# Side-chain swaps in a minibinder against CsgC

An arginine stands out among the largely uncharged strand residues of this site on CsgC, a curli assembly protein from Pontibacter. Its partner here is a 69-residue minibinder. Every structure and outcome below is a model's prediction, untested by experiment.

Target sequence, possibly a single domain: MIMFNVDNIAPTASQCMAHMNIQRGNGLLVVSGMFENKSPQTVYLSYKFKCIRVSATGRSANSQSGSFVAAPDQIVSFSKTSLCIRPSDSYDLLLEIYDGKLLLASQALAVPQL

Starting binder: DPVEIEIRVGDTIVRKSLPEDISDEEFNEQLFLALRDLQEQFPGARARIRIRIDGQPFEMVLTFPPAPN

Co-folded model of the target and the binder:
């Protein structure tokens, strides 16, 4: 029997979607990542989450990373982050999901200055 | 004020207006379902999302996965 090597990650990329959820709070923005595995395989993935805040006085950057497991048809939530939103500032958020070195999905979220 | 969502994929624009008191869970579910529907129609396309909640704008950009083989 010939076993096909399935280390090609392109089929996984074609069968999944990443999404940032937004939750309201009093003066807070809560953002979490969500990943839906529509493939028939359990996947072991990693994420990177970056937030850049720009104010009149400067710029700050925060990042976090981690891993998660998603079974077939599972929706996984991860990386819950709270931001204290000021109208004078802008925020740029980037979520990336990886299988090893392969970027599977990404989403950007901007909270512009008012 | 209602919660407003506008999703733009190429020349297609989808707009939704949701109740001001919508729960966060229902809001995120509605957004997720709208994006899944558009992903099925426009695989591989880039989506731009504008959201307004309580006067606060949010802008999202994502690229839908390509069509499966």
């Amino acid at each position: 029997m010939i076993m096909f090597n399935v280390d090609n990650i392109a089929p996984t990329a074609s069968q999944c979607m990443a999404h940032m959820n937004i939750q309201r709070g009093n003066g807070l923005l809560v953002v979490s990542g969500m990943f839906e595995n529509k493939s028939p395989q359990t996947v072991y993935l990693s994420y990177k989450f970056k937030c850049i805040r720009v104010s009149a006085t400067g710029r700050s950057a925060n990042s976090q990373s981690g891993s998660f497991v998603a079974a077939p048809d599972q929706i996984v939530s991860f990386s819950k982050t709270s931001l204290c939103i000021r109208p004078s500032d802008s925020y740029d958020l980037l979520l990336e999901i990886y299988d090893g070195k392969l970027l599977l999905a990404s989403q950007a979220l901007a909270v512009p200055q008012l | 004020d209602p919660v407003e969502i506008e999703i733009r994929v190429g020349d297609t624009i989808v707009r939704k207006s949701l109740p001001e008191d919508i729960s966060d869970e229902e809001f995120n579910e509605q957004l997720f379902l709208a994006l899944r529907d558009l992903q099925e129609q426009f695989p591989g396309a880039r989506a731009r999302i504008r959201i307004r909640i309580d006067g606060q704008p949010f802008e999202m950009v994502l690229t839908f996965p390509p069509a499966p083989n």

That arginine, target R24, forms salt bridges with binder D24 and D54. The binder's first helix lies across target M17, H19 and N21, while its fourth strand pairs with the target backbone at A108 and A110. Each round is compared with the working design, the best one so far.

Round 1. L31V/A67G leaves computed binding essentially unchanged. On the binder's helix, valine rests against target H19 as leucine did, and loop position 67 only grazes target S14 either way. Neither swap is kept.

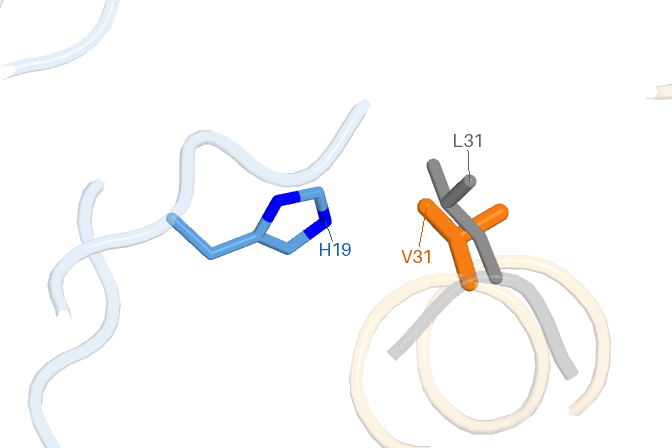
L31V beside target H19, with the old side chain gray, the new one orange and the target's residues blue. These views use one predicted model apiece and draw its polar contacts as dashes; the text goes by what most predictions agree on, which may be fewer bonds.

Round 2. With N28D/Q56R, computed binding goes down. Binder N28 had touched target N21 and hydrogen-bonded to the backbone of target I22, while strand residue Q56 lay against target V111. Aspartate lacks asparagine's amide donor, and arginine brings charge to a nonpolar patch. Either could matter, but the variant has no reliable pose and is dropped.

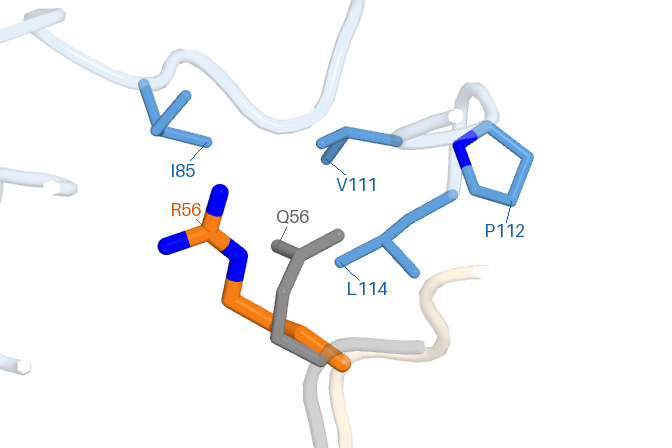
Q56R laid onto the earlier design's pose, near target I85, V111, P112 and L114.

Round 3. P57E sends computed binding sharply down. The proline, in the binder's fourth strand, had nestled against target P112 and L114, and the variant cannot be placed with confidence. A flexible, charged side chain probably suits this nonpolar spot less well than a compact ring. Proline stays.

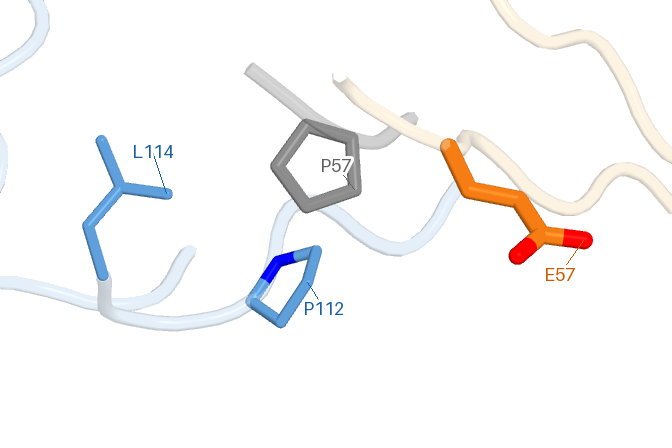
P57E with target P112 and L114.

Round 4. R36N makes no real difference to computed binding. The helix arginine had formed a salt bridge with target E36 while sitting near the like charge of target K38. Asparagine merely brushes target M17, and binder F32 loses touch with target H19. The lost attraction and relieved repulsion may roughly cancel, and the swap is not adopted.

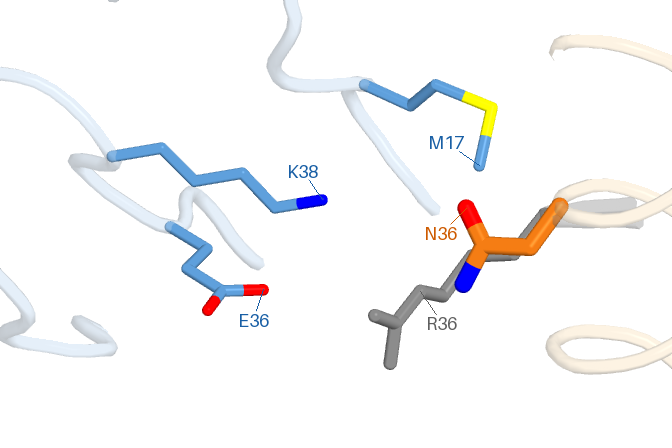
R36N with target M17, E36 and K38.

Round 5. Computed binding goes down with E20L/L62F. Binder loop residue E20 had been at the fringe of target R24, and strand residue L62 had leaned on target Q107. Losing an acid near the arginine or crowding the strand could be responsible, but no dependable pose emerges. The working design stands.

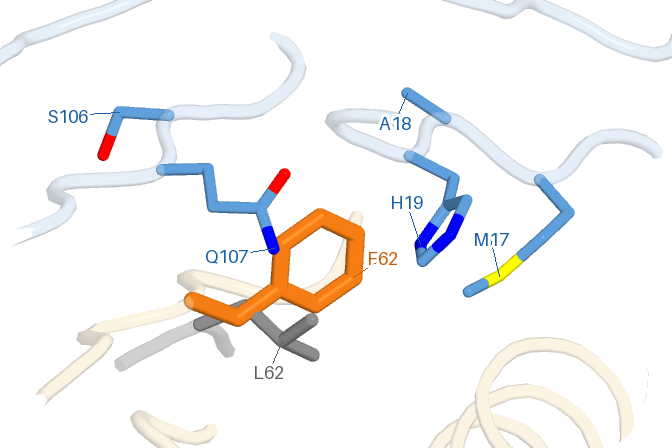
L62F among target M17, A18, H19, S106 and Q107.

Round 6. I22Y/L62F also lowers computed binding. Binder I22, in a loop, had hydrogen-bonded to target R24 through its backbone, which tyrosine could in principle still do. The pose is again uncertain, and the pair is discarded. Suspicion falls on the recurring L62F, although it has not been tried alone.

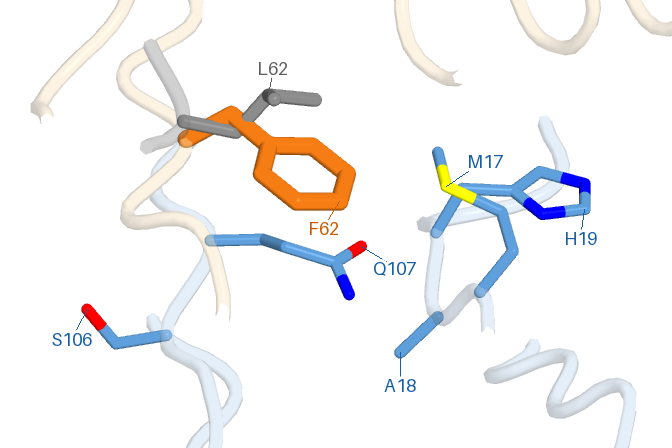
L62F, from the I22Y/L62F variant, near target H19, S106 and Q107.

Round 7. L62A/P68A drives computed binding up by a wide margin. Alanine 62 only skims target S106 and Q107, and the tail's light touch moves from target S14 to T12. Elsewhere, binder Q39 now meets target A13 and hydrogen-bonds to the backbones of A13 and C16, while binder F32, P57 and F58 give up contact with target M34, P112 and I22, respectively. A smaller residue at 62 may let the binder settle differently, though the tail swap could also contribute. This becomes the working design.

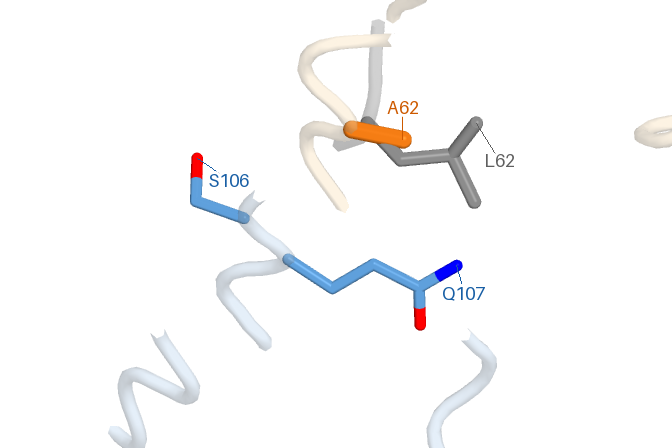
L62A beside target S106 and Q107.

Round 8. Under D24K/Q39A, computed binding goes down steeply. Binder D24 had held target R24 by a salt bridge and a hydrogen bond to its backbone, and lysine would set like charges together. Alanine cannot make the side-chain hydrogen bonds of binder Q39. With no trustworthy pose, the two helix swaps cannot be weighed separately, and neither is retained.

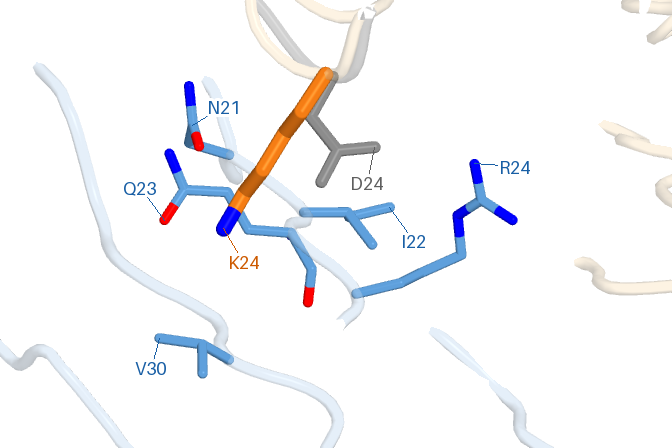
D24K laid onto the earlier design's pose, near target N21, I22, Q23 and R24.

Round 9. Q39F/Q56E brings a large fall in computed binding. Phenylalanine has no polar group to offer the backbone of target A13 and C16, and glutamate puts a charge where binder Q56 had touched target L114. Both are plausible costs, but the model finds no convincing placement. The glutamines remain.

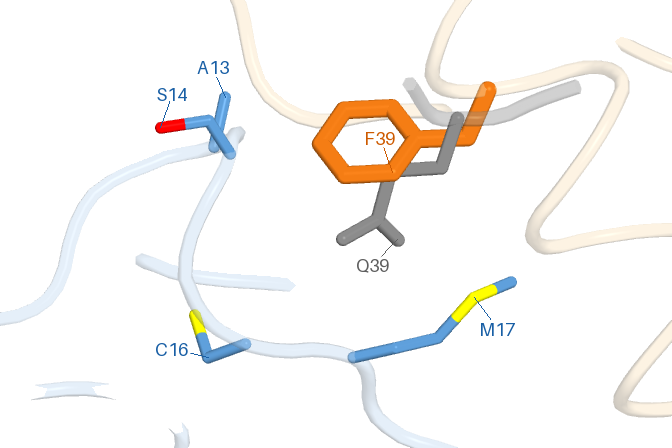
Q39F with target A13, S14, C16 and M17.

Round 10. Computed binding goes up with F58L. This strand position trades contact with target L109 for target I22 and L29, while keeping V111. Binder F27 also reaches target I22, and binder I22 and D24 gain contacts with target R24, though binder Q56 leaves target L114. Leucine seems to fit this hydrophobic patch better than the flat ring, and it is carried forward.

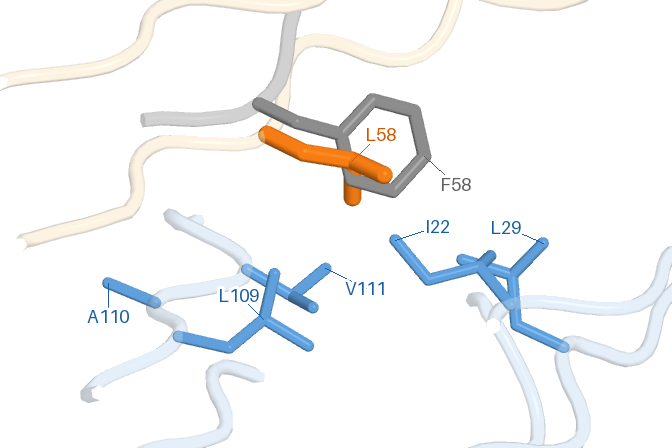
F58L among target I22, L29, L109, A110 and V111.

Round 11. P65F holds computed binding about level. The binder's loop proline already touches target A13, C16, L104 and A105, and phenylalanine extends that reach to residues including target P11, A18, F35 and I97. The broader contact brings no clear benefit, for reasons that are not evident, so proline is kept.

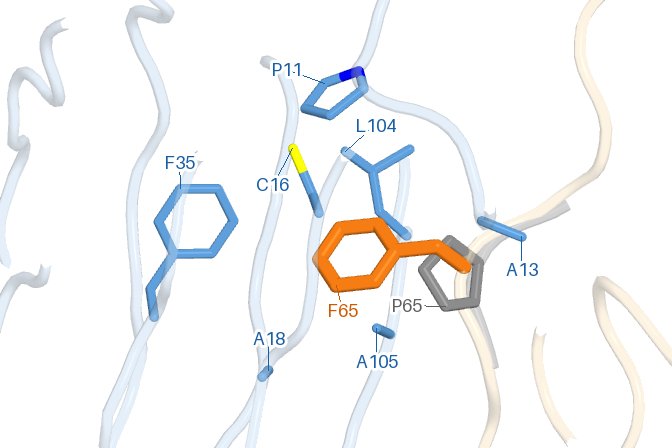
P65F with target P11, A13, C16, A18, F35, L104 and A105.

Round 12. After L58I/P66W, computed binding goes far down. Isoleucine keeps target I22 and L29 but exchanges V111 for L109. Binder P66 had made a backbone hydrogen bond with target A13, whereas tryptophan only grazes A13 and the stretch from L102 to L104. Binder Q56 and P65 also lose target I85 and L104, respectively. A dislodged tail may explain the drop, but isoleucine's different branching cannot be excluded. Both are set aside.

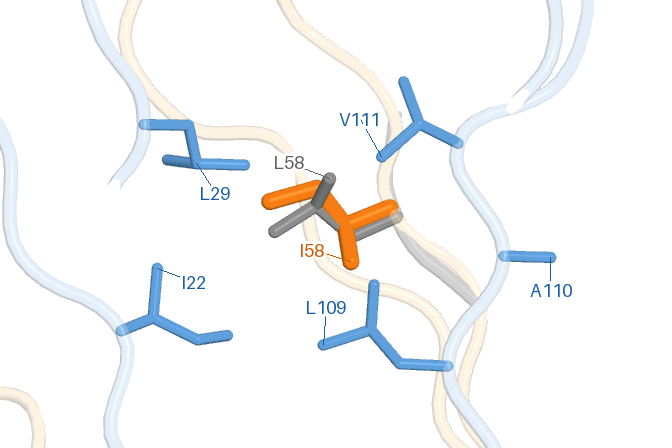
L58I among target I22, L29, L109, A110 and V111.

Round 13. Q39E/T63D takes computed binding down. Glutamate, lacking an amide donor, loses the bonds to target A13 and C16 and just brushes M17. On the binder's strand, aspartate gives up both the backbone pairing and the additional hydrogen bond that T63 made with target S106. Binder P65 slips off target C16, L104 and A105. New contacts from binder N28 to target N21 and binder M60 to target Q107 apparently do not compensate, and the pair is rejected.

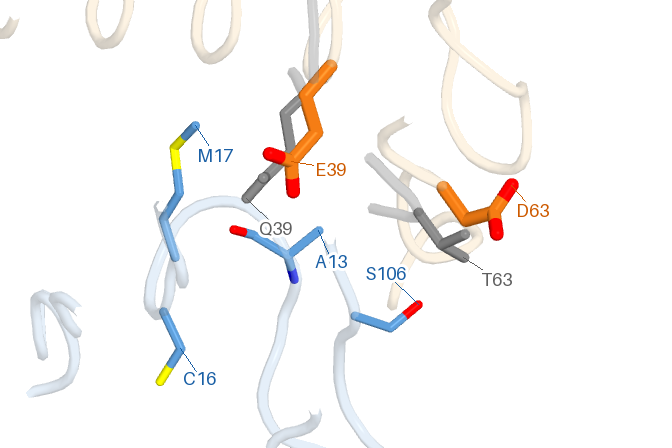
Q39E/T63D with target A13, C16, M17 and S106.

Round 14. With I53F, computed binding stays much the same. Either side chain, projecting from the binder's third strand, lies against target R24, while binder F27, Q56 and L58 lose touch with target I22, I85 and L29, respectively. The ring seems tolerated without adding anything, and isoleucine stays.

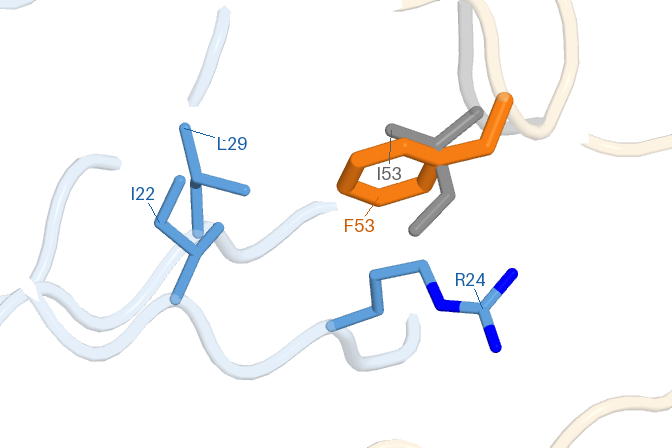
I53F near target I22, R24 and L29.

Round 15. L31E/P57E pushes computed binding down heavily. Binder L31 had rested on target H19 and binder P57 on target P112, so two nonpolar residues at the interface become charged. The resulting pose is too uncertain to interpret, and the working design is unchanged.

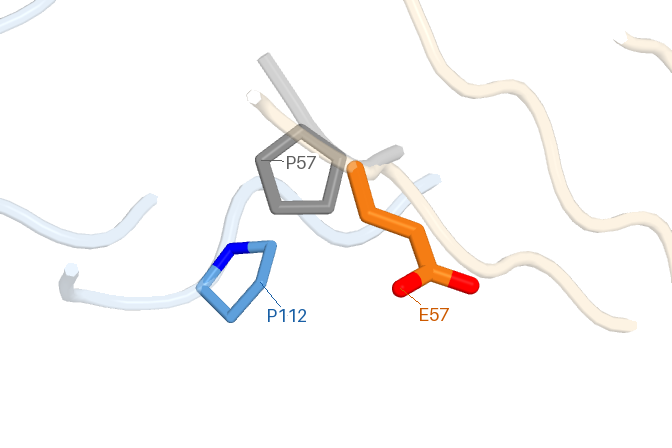
P57E laid onto the earlier design's pose, beside target P112.

Round 16. P57E alone makes computed binding go down. Glutamate scarcely reaches target P112. Binder Q56 gains a hydrogen bond to the P112 backbone but leaves target I85, and binder L58 loses target I22 and L29. Proline, which is retained, may help seat its neighbors. The milder loss than in round 15 suggests that L31E carried its own cost.

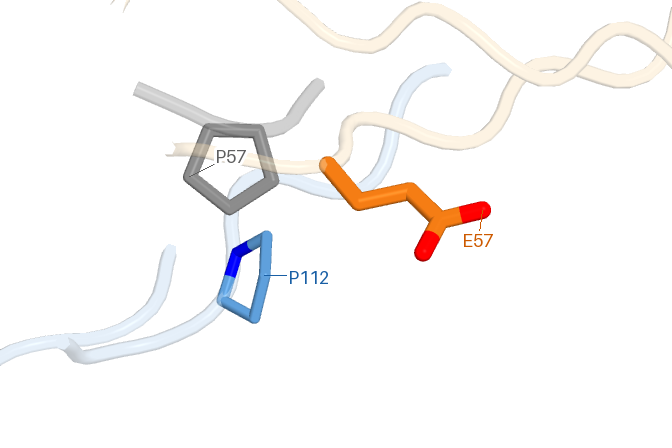
P57E beside target P112.

Round 17. For F32N/R36F, computed binding goes up. On the binder's helix, asparagine keeps contact with target M17 and H19 and adds a hydrogen bond to the histidine. Arginine 36 had by now been touching only target M17, whereas phenylalanine spans S14, M17 and K38. Binder M60 gains target Q107, and binder L58 loses target I22. A polar partner for the histidine and an uncharged ring beside the lysine both make chemical sense, though their shares are unknown. Both enter the working design.

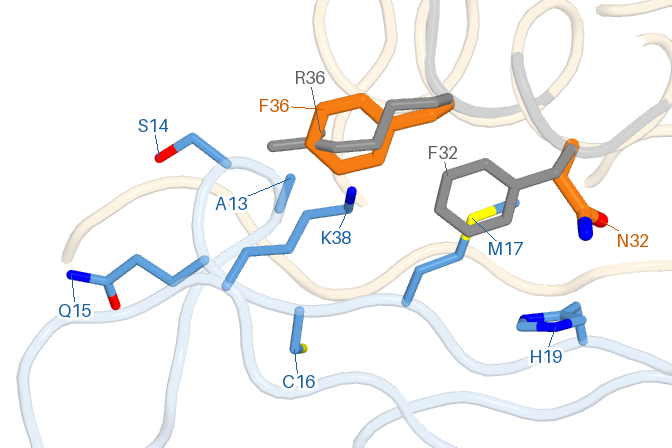
F32N/R36F with target S14, M17, H19 and K38.

Round 18. Q39R/E40M sends computed binding a long way down, leaving no credible pose. Binder E40, on the helix, had only skimmed target A13 and S14, whereas Q39 had bonded to the backbone of A13 and C16. Arginine can donate hydrogen bonds but may be too long here. That makes it the likelier cause, without clearing methionine, and neither is kept.

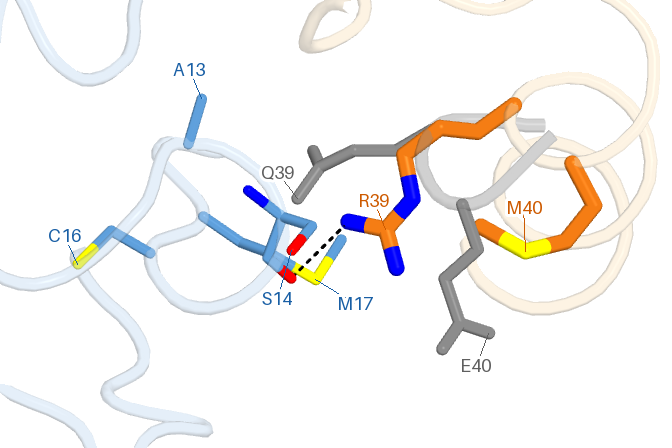
Q39R/E40M with target A13, S14, C16 and M17.

The best design overall comes from round 17 and carries F32N/R36F/F58L/L62A/P68A. Its computed binding is far above that of the starting binder, and its interface is predicted with confidence.

Final binder: DPVEIEIRVGDTIVRKSLPEDISDEEFNEQLNLALFDLQEQFPGARARIRIRIDGQPLEMVATFPPAAN

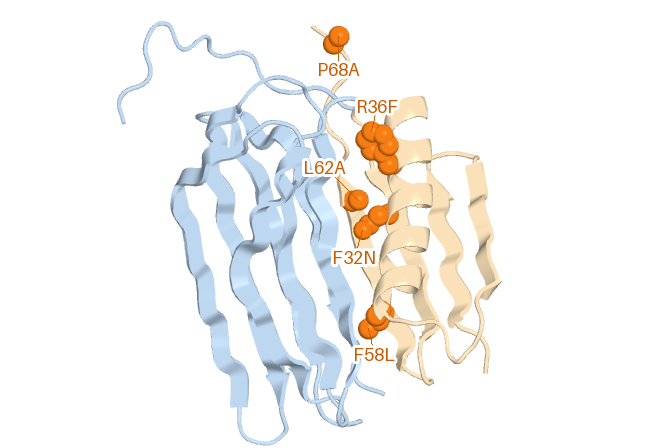
The whole final complex, with the target pale blue, the binder pale orange and side chains that differ from the start as orange spheres.

The predictions favor a binder that pairs a strand with the target, through the backbones of binder E59, V61 and T63 against target A110, A108 and S106. Along that strand they favor proline at 57 beside target P112 and L114, and leucine over phenylalanine at 58 against target L29 and V111. A small residue at 62 also looks preferable, though it was tested only alongside P68A. Beyond the strand, binder P66 holds the backbone of target A13.

On the helix, the favored design has asparagine at 32 for target H19, with phenylalanine at 36 over target M17 and K38. The amides of binder N28 and Q39 bond to the target backbone, and every variant replacing either fares worse, although always with a second swap. Binder D24 and D54 supply negative charge for target R24.

The best-supported swap to avoid is P57E. Paired swaps also argue against phenylalanine at binder position 62, lysine at 24, tryptophan at 66 and charge at 31, 56 or 63. Extra aromatic bulk at 53 or 65 brings no predicted gain, so this target appears to reward fit and well-placed hydrogen bonds more than contact area alone.